The starting design was a 94-residue minibinder modelled against pyridoxamine 5'-phosphate oxidase from Streptomyces, lying with its first helix and a short strand across the target's β-strands. All structures were computed rather than measured, and every statement about binding derives from a prediction of the interface.

The target sequence was: MTAGRLAEMSGAEALWLLEGSARGRLVLLRRGEPVVRPAAHLDARHLVVRAPVQAASVPPAVTYQVDDLPGSAVPGWSITVMGPATEIAEPHEAAHCRRTLDGWVHGPHDTLLRITP

The starting binder sequence was: GLTEEQRKEMLKIQVALAIKQAKEEKKNPKKAKGQPVLPEAGIYPSGGLPTLSQLEKMRDQLKGFIEIDKDKDKEKAKELEDLLKRLEKVIASQ

Predicted starting complex, target first:
């Protein structure tokens, strides 16, 4: 039983928290182990994630996690988004998403995913 | 509706995270229990180790996918069997 900081979170509350945040972690498996990549997101309703992963290595479903855990003295929250992921590859849409997410720290790869919860 | 491959991948991620969380709990035994992540697409509160009942459900679901894959894709079935062995160790330690 979780205590103190965890309450049943409604879908609307989760969307509000996602919309008010911009960064998270993409989690996917490699050889049975979780691989965690820093990521940025927008549009919580039609979740778009920008992450340093190879598009060809994206599995059929992924997990995206967003936290605000300031410490034991201040309550925070943690959200997991899980569902199918598809690459956003259409040039106009991809360019728009990258412009909107332009402050993201890059890696050797740069992939846009739409996650459908 | 999720496809079978999507459900399998979501289950694999959940099992892998549960195993990782269980290892971290042993290193820091005074860990808080958290809300488990369910194998459905969606947005969930996260954190904590699944309950024993939820771990056993994950085990049973994983066994089901292994039976499906055994005759169709031996490499995928082996991947799931390796994951199952790790999950069963976590369950046994509860």
């Amino acid at each position: 039983m979780t205590a103190g900081r965890l309450a049943e979170m409604s879908g609307a509350e989760a969307l509000w928290l996602l919309e008010g945040s911009a960064r998270g972690r993409l989690v996917l498996l490699r050889r049975g182990e979780p691989v965690v990549r820093p990521a940025a997101h927008l549009d919580a309703r039609h979740l778009v994630v920008r992450a340093p992963v190879q598009a060809a290595s994206v599995p059929p479903a992924v997990t995206y996690q967003v936290d605000d855990l300031p410490g034991s003295a201040v309550p925070g929250w943690s959200i997991t988004v899980m569902g199918p992921a598809t690459e956003i590859a259409e040039p106009h849409e991809a360019a728009h998403c990258r412009r909107t997410l332009d402050g993201w720290v890059h890696g050797p790869h740069d992939t846009l995913l739409r996650i459908t919860p | 509706g999720l496809t079978e491959e999507q459900r399998k991948e979501m289950l694999k991620i959940q099992v892998a995270l549960a195993i990782k969380q269980a290892k971290e709990e042993k290193k820091n035994p005074k860990k808080a229990k958290g809300q488990p992540v369910l194998p459905e697409a969606g947005i969930y509160p996260s954190g904590g180790l699944p309950t024993l009942s939820q771990l056993e459900k994950m085990r049973d679901q994983l066994k089901g996918f292994i039976e499906i894959d055994k005759d169709k894709d031996k490499e995928k079935a082996k991947e799931l069997e390796d994951l199952l062995k790790r999950l069963e160790k976590v369950i046994a330690s509860q």

Near the binder's N-terminus, L2 and Q6 rested against target P84. Along the first helix, E9 met target P59, P60 and A61, while M10, K12, I13, Q14, A16 and L17 covered a largely nonpolar surface formed by target L29, P34, A61, V62 and M82. Binder G42, Y44 and S46 made backbone hydrogen bonds to target M82, T80 and S78, and R86, in the binder's third helix, formed a salt bridge with target E33. This design served as the current lead until a candidate surpassed it.

The first candidate carried L17F, replacing a first-helix leucine that lay against target P34. Owing to this substitution, the complex was predicted to weaken greatly, and the starting design was retained. The variant could not be placed reliably, leaving no contacts to explain the loss.

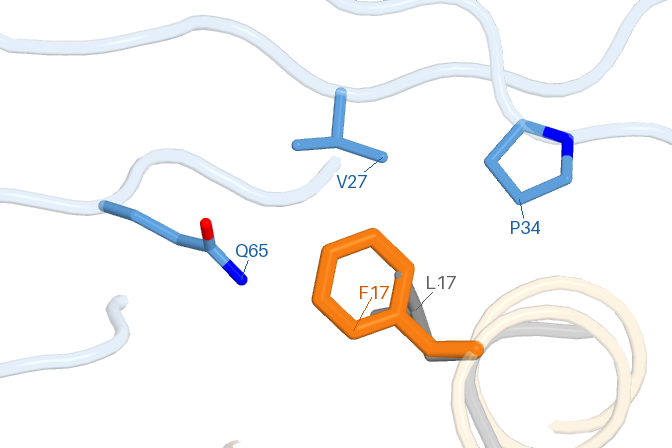
L17F near target V27, P34 and Q65, with the old side chain in gray, the new one in orange and target residues in blue. The close-ups each come from a single predicted structure, whose polar contacts are dashed; the description keeps to bonds found in a majority of the models.

The next candidate, L2Y, altered the N-terminal loop where leucine touched target P84. It was likely an improvement in binding and became the current lead. The tyrosine kept that contact while the binder settled into a different position. Aromatic rings stack well against proline, which may account for the gain.

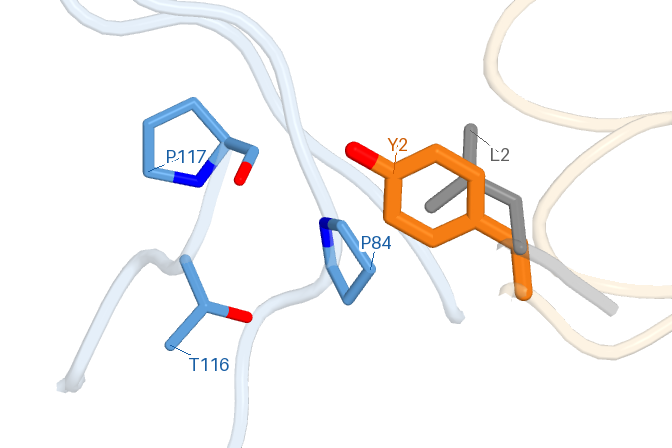
L2Y with target P84, T116 and P117.

Y2L was then combined with Q6E, changing the tyrosine on target P84 and a first-helix glutamine against target P60 and P84. With these swapped in, the design ended up a weaker predicted binder and was set aside. Both positions kept their partners, and binder L17 and S46 gained contacts with target V27 and S78. Losing the aromatic ring could suffice as an explanation, so the effect of the added charge remained uncertain.

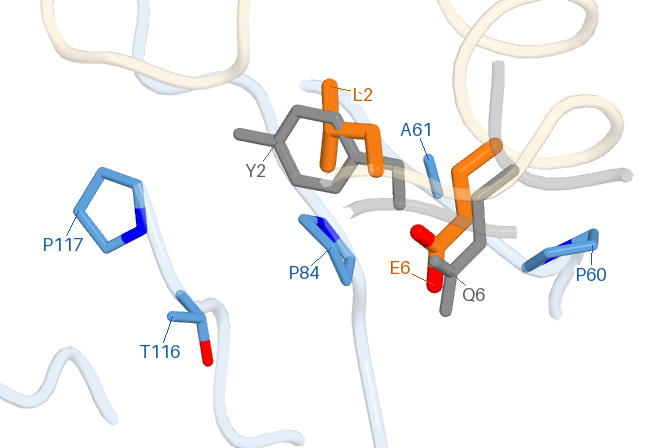
Q6E and Y2L with target P60, A61, P84, T116 and P117.

M10V and I43M followed. Binder M10 lay against target M82, and I43, in the second strand, now touched target V27 and P34. The change severely hurt predicted binding and was discarded. No dependable arrangement emerged. Valine is shorter than methionine and less suited to a helix, while methionine is less suited to a strand than isoleucine, so either could have contributed.

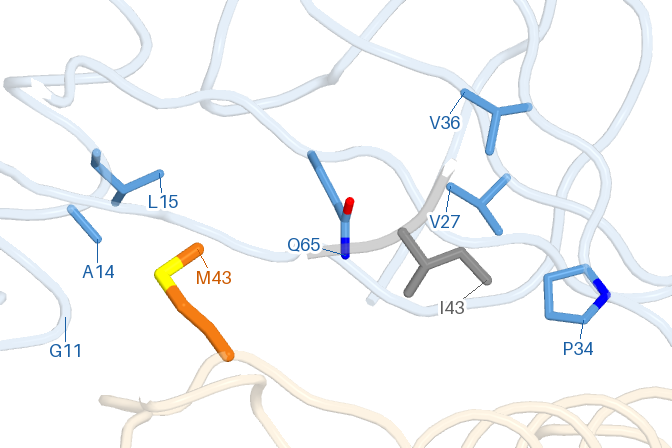
I43M, overlaid on the earlier design's pose, with target residues including V27, P34, V36 and Q65.

Another candidate paired Y2I, at the target P84 contact, with I13W, where the helix nestled among target L29, V62 and M82. Benchmarked against the current lead, it ranked far lower for predicted binding. Its placement was uncertain. Tryptophan may have overfilled a snug site, although the simultaneous loss of tyrosine prevented firm attribution.

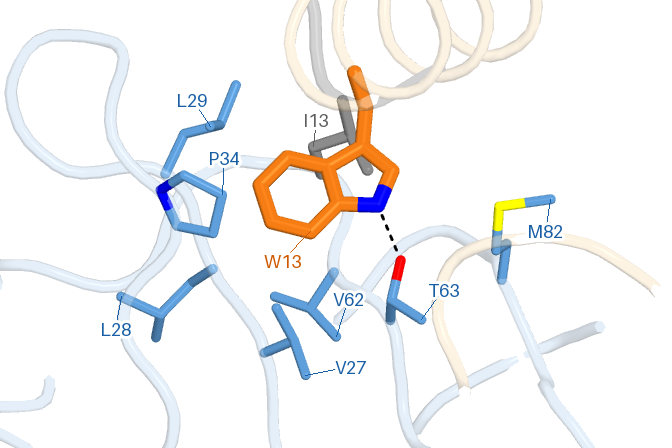
I13W among target residues including V27, L29, V62 and M82.

P36K and E56Y replaced a loop proline touching target R5 and L6 and a second-helix glutamate with no persistent partner. With these substitutions, the complex was predicted to hold about as well as before, and the current lead stood. The binder moved and neither new side chain engaged the target consistently, suggesting that the proline's contacts were dispensable.

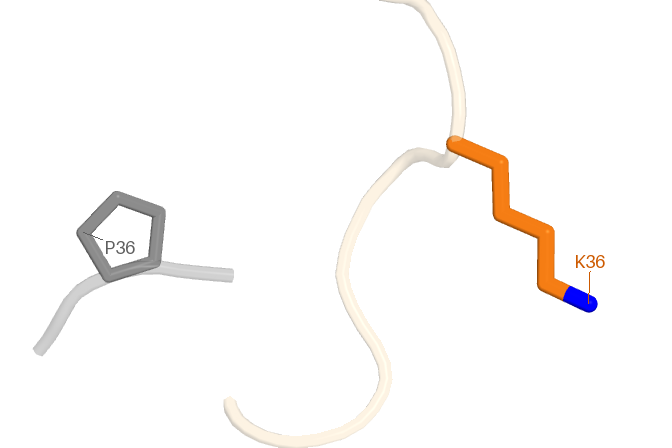
P36K, with the old binder overlaid on the new pose and no target residue near enough to draw.

L17F was next paired with P45S. In the current lead, binder L17 had no lasting target contact, and P45, in the second strand, only grazed target Q65. The pair was likely an improvement in binding and was carried forward. F17 reached target V27, whereas S45 found no regular partner. Binder I13, P36 and P39 gained contacts with target A61, S78 and M82, respectively, although S46 lost its hydrogen bond to target T80. Since L17F alone had fared badly in the starting design, its accommodation here probably depended on Y2, S45 or both.

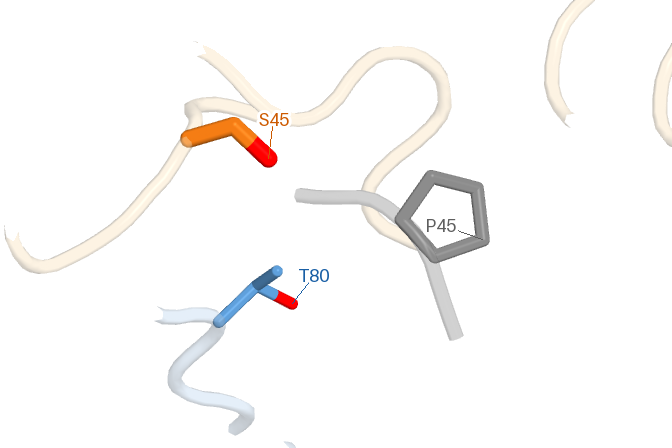
P45S near target T80, with the old binder overlaid on the new pose.

M10I and Q35F changed the methionine against target M82 and a loop glutamine that brushed target L6. Swapping them in produced a much weaker predicted binder, which was dropped. No reliable complex was obtained. As with valine, a β-branched residue at position 10 may have fitted less well than flexible methionine, but neither had been tested alone.

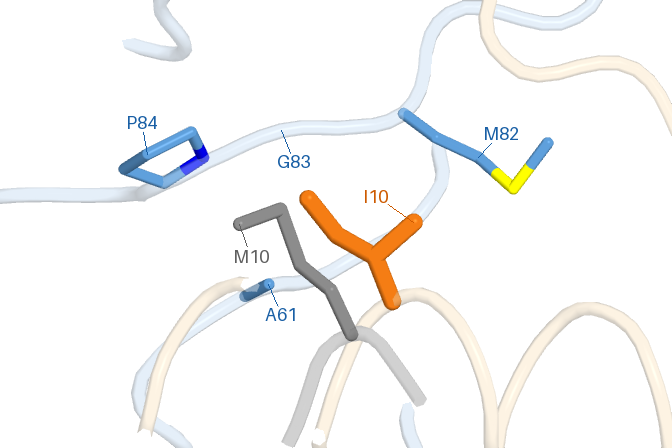
M10I with target A61, M82, G83 and P84.

I13V and P39Q shortened the isoleucine contacting target L29, A61, V62 and M82 and replaced a first-strand proline lying on target M82. The change greatly hurt predicted binding and was not kept. The binder again lacked a well-defined position. Together with the tryptophan candidate, this suggested a narrow size preference at position 13, though both candidates contained a second substitution.

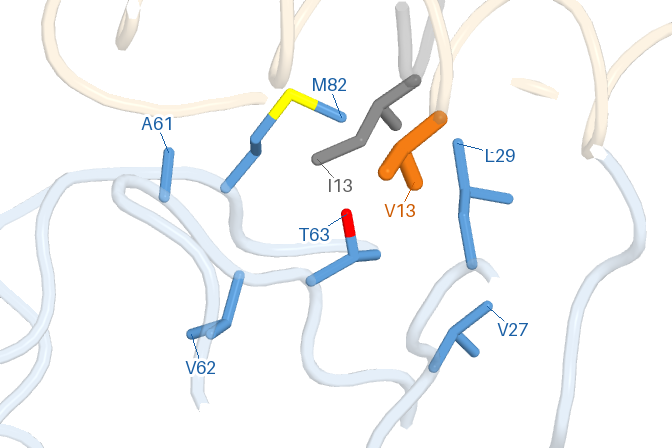
I13V with target V27, L29, A61, V62, T63 and M82.

K12A trimmed a first-helix lysine resting on target L29. Against the current lead, the variant ranked about equally for predicted binding and was not adopted. Alanine only skimmed L29, while binder L83 gained a contact with target G32. Neither the lysine's length nor its charge appeared essential.

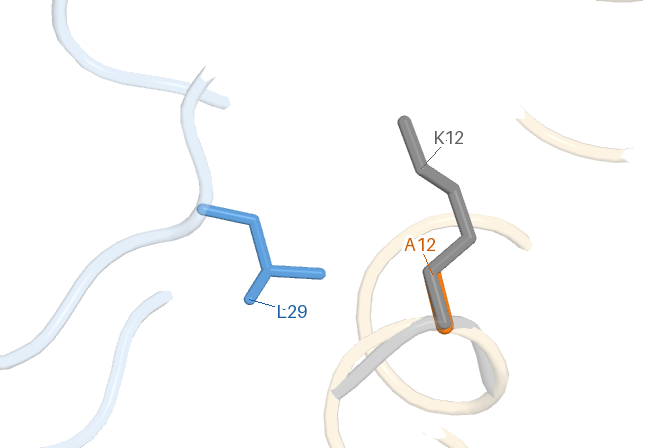
K12A beside target L29.

F17T replaced the ring that lay against target V27. Owing to this single substitution, the modelled complex weakened sharply, and phenylalanine was retained. Threonine made no sustained contact, and the contacts of binder I13 with target A61 and binder P39 with target M82 disappeared. In this background, a large nonpolar side chain apparently helped to seat the helix, a role for which small, polar threonine was poorly suited.

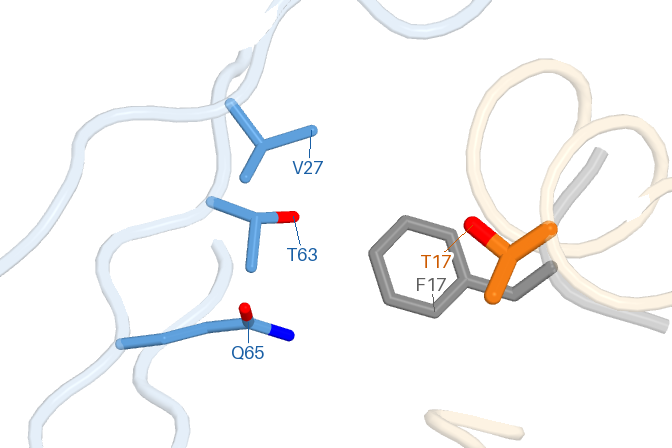
F17T with target V27, T63 and Q65.

Y2I was then joined by I43S, altering the tyrosine on target P84 and a strand isoleucine that by now touched target L15 and V81. This was likely a major setback for binding, and the current lead remained. I2 and S43 made only marginal contact with target P84 and T80, respectively. Binder P39 left target M82, and Y44 lost its backbone hydrogen bond to target T80. Two nonpolar anchors had probably been weakened at once.

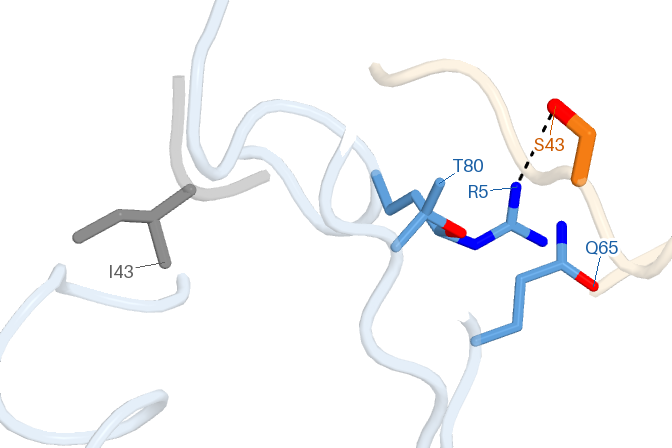
I43S with target R5, Q65 and T80, the old binder overlaid on the new pose.

P39D and G48K replaced the proline on target M82 and a loop glycine that had no regular target partner. With them swapped in, the design ended up a stronger predicted binder and became the current lead. Neither new side chain held a target contact, but the binder repositioned. Its G42 exchanged a backbone hydrogen bond with target M82 for one with target R25, and I43 moved from target L15 and V81 to P34 and V36. The benefit therefore seemed indirect, arising from where the strand lay.

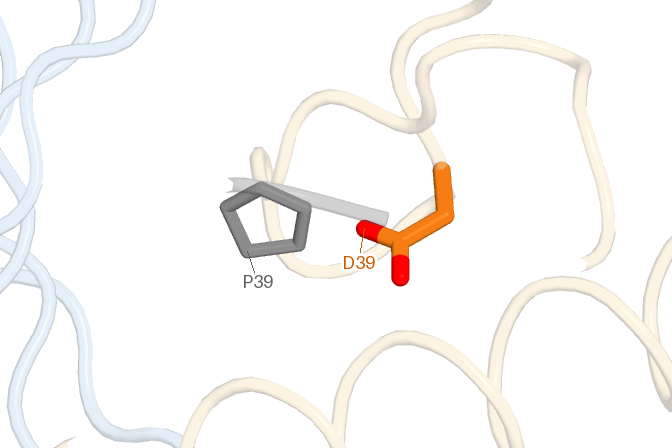
P39D, with the old binder overlaid on the new pose and no target residue within drawing range.

G34E added a charged side chain at a binder loop position that did not consistently touch the target. The change hurt predicted binding and was rejected. The glutamate merely grazed target M1, while the backbone hydrogen bonds from binder G42 to target R25 and binder Y44 to target Q65 were lost. Glycine's flexibility may have helped the loop position the strand.

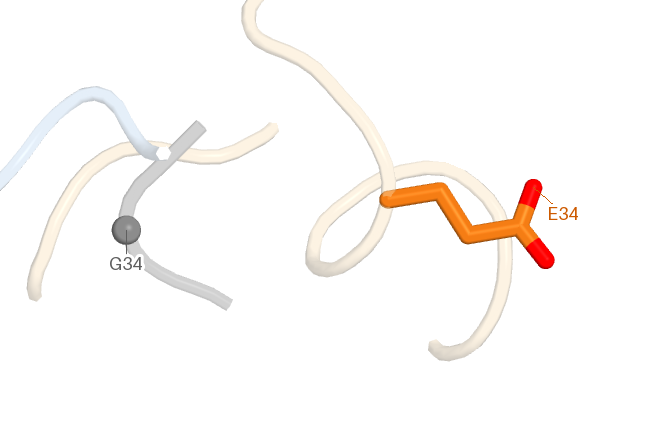
G34E, with the old binder overlaid on the new pose and no target residue close enough to show.

Q35F and L52K altered a loop residue and a second-helix residue, neither then in sustained contact with the target. Benchmarked against the current lead, the variant ranked far lower for predicted binding. The new residues also stayed clear of the target, yet the binder moved, separating its G42 from target R25 and its I43 from target P34 and V36. A disturbance of the binder's own fold was plausible, but the contacts did not identify the cause.

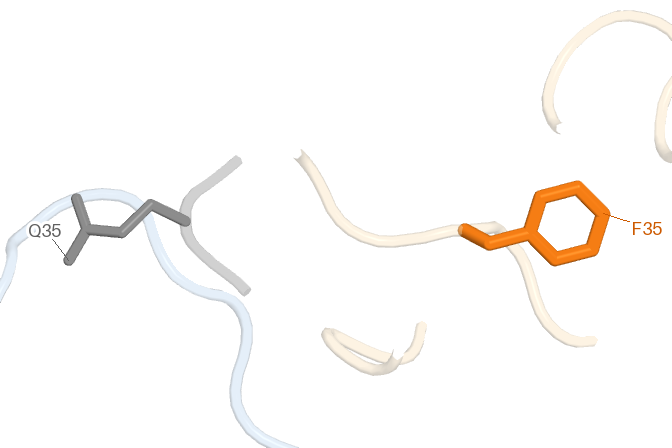
Q35F, with the old binder overlaid on the new pose and no target residue drawn nearby.

D39P restored the first-strand proline, together with Q94L at the C-terminus; neither outgoing residue had a stable target partner. Owing to this pair, the complex was predicted to weaken, and it was not carried forward. L94 remained unengaged, but P39 returned to target M82, and the strand resumed its earlier arrangement, with G42 bonded to target M82 and I43 against target L15 and V81. Because K48 was still present, this pointed to position 39 as the likelier influence on strand placement.

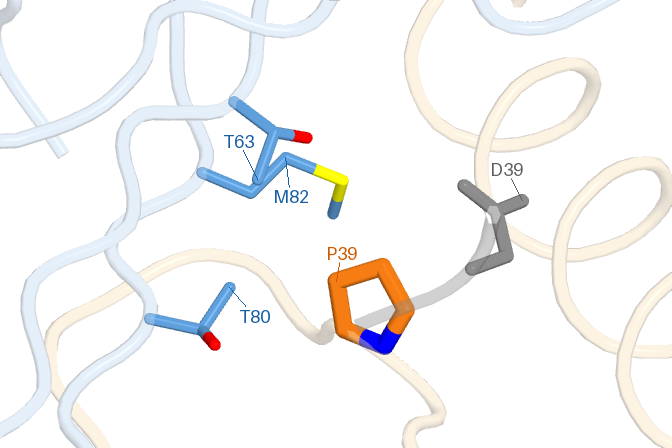
D39P with target T63, T80 and M82, the old binder overlaid on the new pose.

Y2V and R86K changed the tyrosine on target P84 and the arginine paired with target E33. The combination was likely a severe setback for binding and was abandoned. It yielded no trustworthy placement. Valine offers proline no aromatic face, and lysine preserves the charge but not arginine's capacity for paired hydrogen bonds; either loss might have mattered.

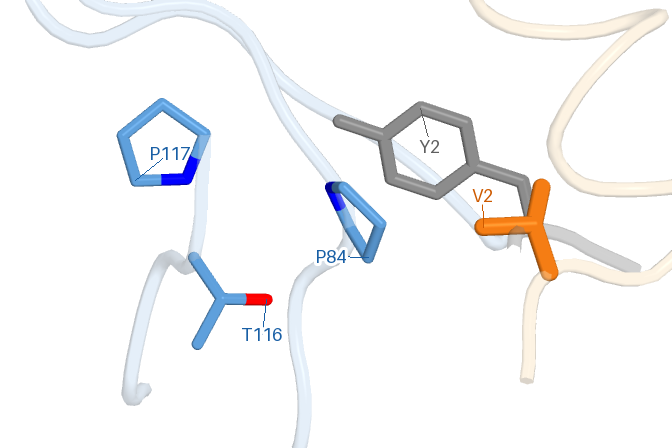
Y2V with target P84, T116 and P117, the variant overlaid on the earlier design's pose.

Q35F was also combined with A41P, replacing the unengaged loop glutamine and a loop alanine in slight contact with target V36. Swapping them in gave a weaker predicted binder, leaving the current lead unchanged. F35 found no partner, while P41 met target P117. Binder L38 and G42 engaged target M82 and I43 reached target L15, at the expense of the contacts with target R25, P34 and V36. A return toward the earlier strand placement again accompanied a poorer prediction.

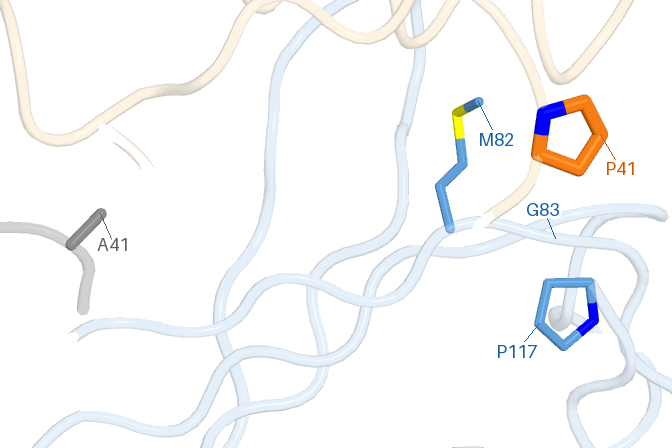
A41P with target M82, G83 and P117, the old binder overlaid on the new pose.

The best design overall thus carried L2Y, L17F, P39D, P45S and G48K. Its interface was modelled with confidence, and its predicted binding was far better than that of the starting design.

Its sequence was: GYTEEQRKEMLKIQVAFAIKQAKEEKKNPKKAKGQPVLDEAGIYSSGKLPTLSQLEKMRDQLKGFIEIDKDKDKEKAKELEDLLKRLEKVIASQ

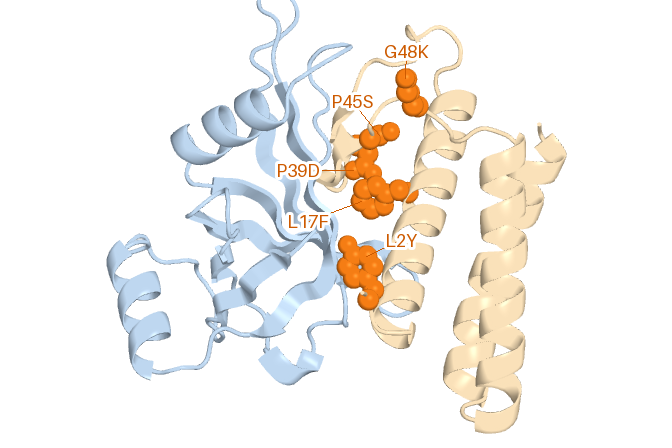
The final complex, with the target in pale blue, the binder in pale orange and side chains that differ from the start as orange spheres.

Taken together, the predictions favored a binder whose first helix covered the target's nonpolar strand surface. They preferred tyrosine at position 2 against target P84 and, once Y2 and S45 were present, phenylalanine at position 17 against target V27. Methionine at position 10 on target M82 and isoleucine at position 13 among target L29, A61, V62 and M82 also appeared worth keeping, although that evidence came from paired substitutions. Position 12 tolerated alanine.

Beyond the helix, the favored arrangement had the backbone of binder G42 bonded to target R25, nonpolar I43 against target P34 and V36, and Y44 hydrogen-bonded to target Q65 and S78 while touching target L69. Binder E79 met target R31 and G32, and R86 retained its salt bridge with target E33. The predictions argued against aliphatic replacements for Y2, threonine at position 17 and glutamate in place of binder G34. With less certainty, they disfavored resizing I13, phenylalanine at position 35, and prolines at positions 39 or 41, which accompanied the strand's return toward target M82.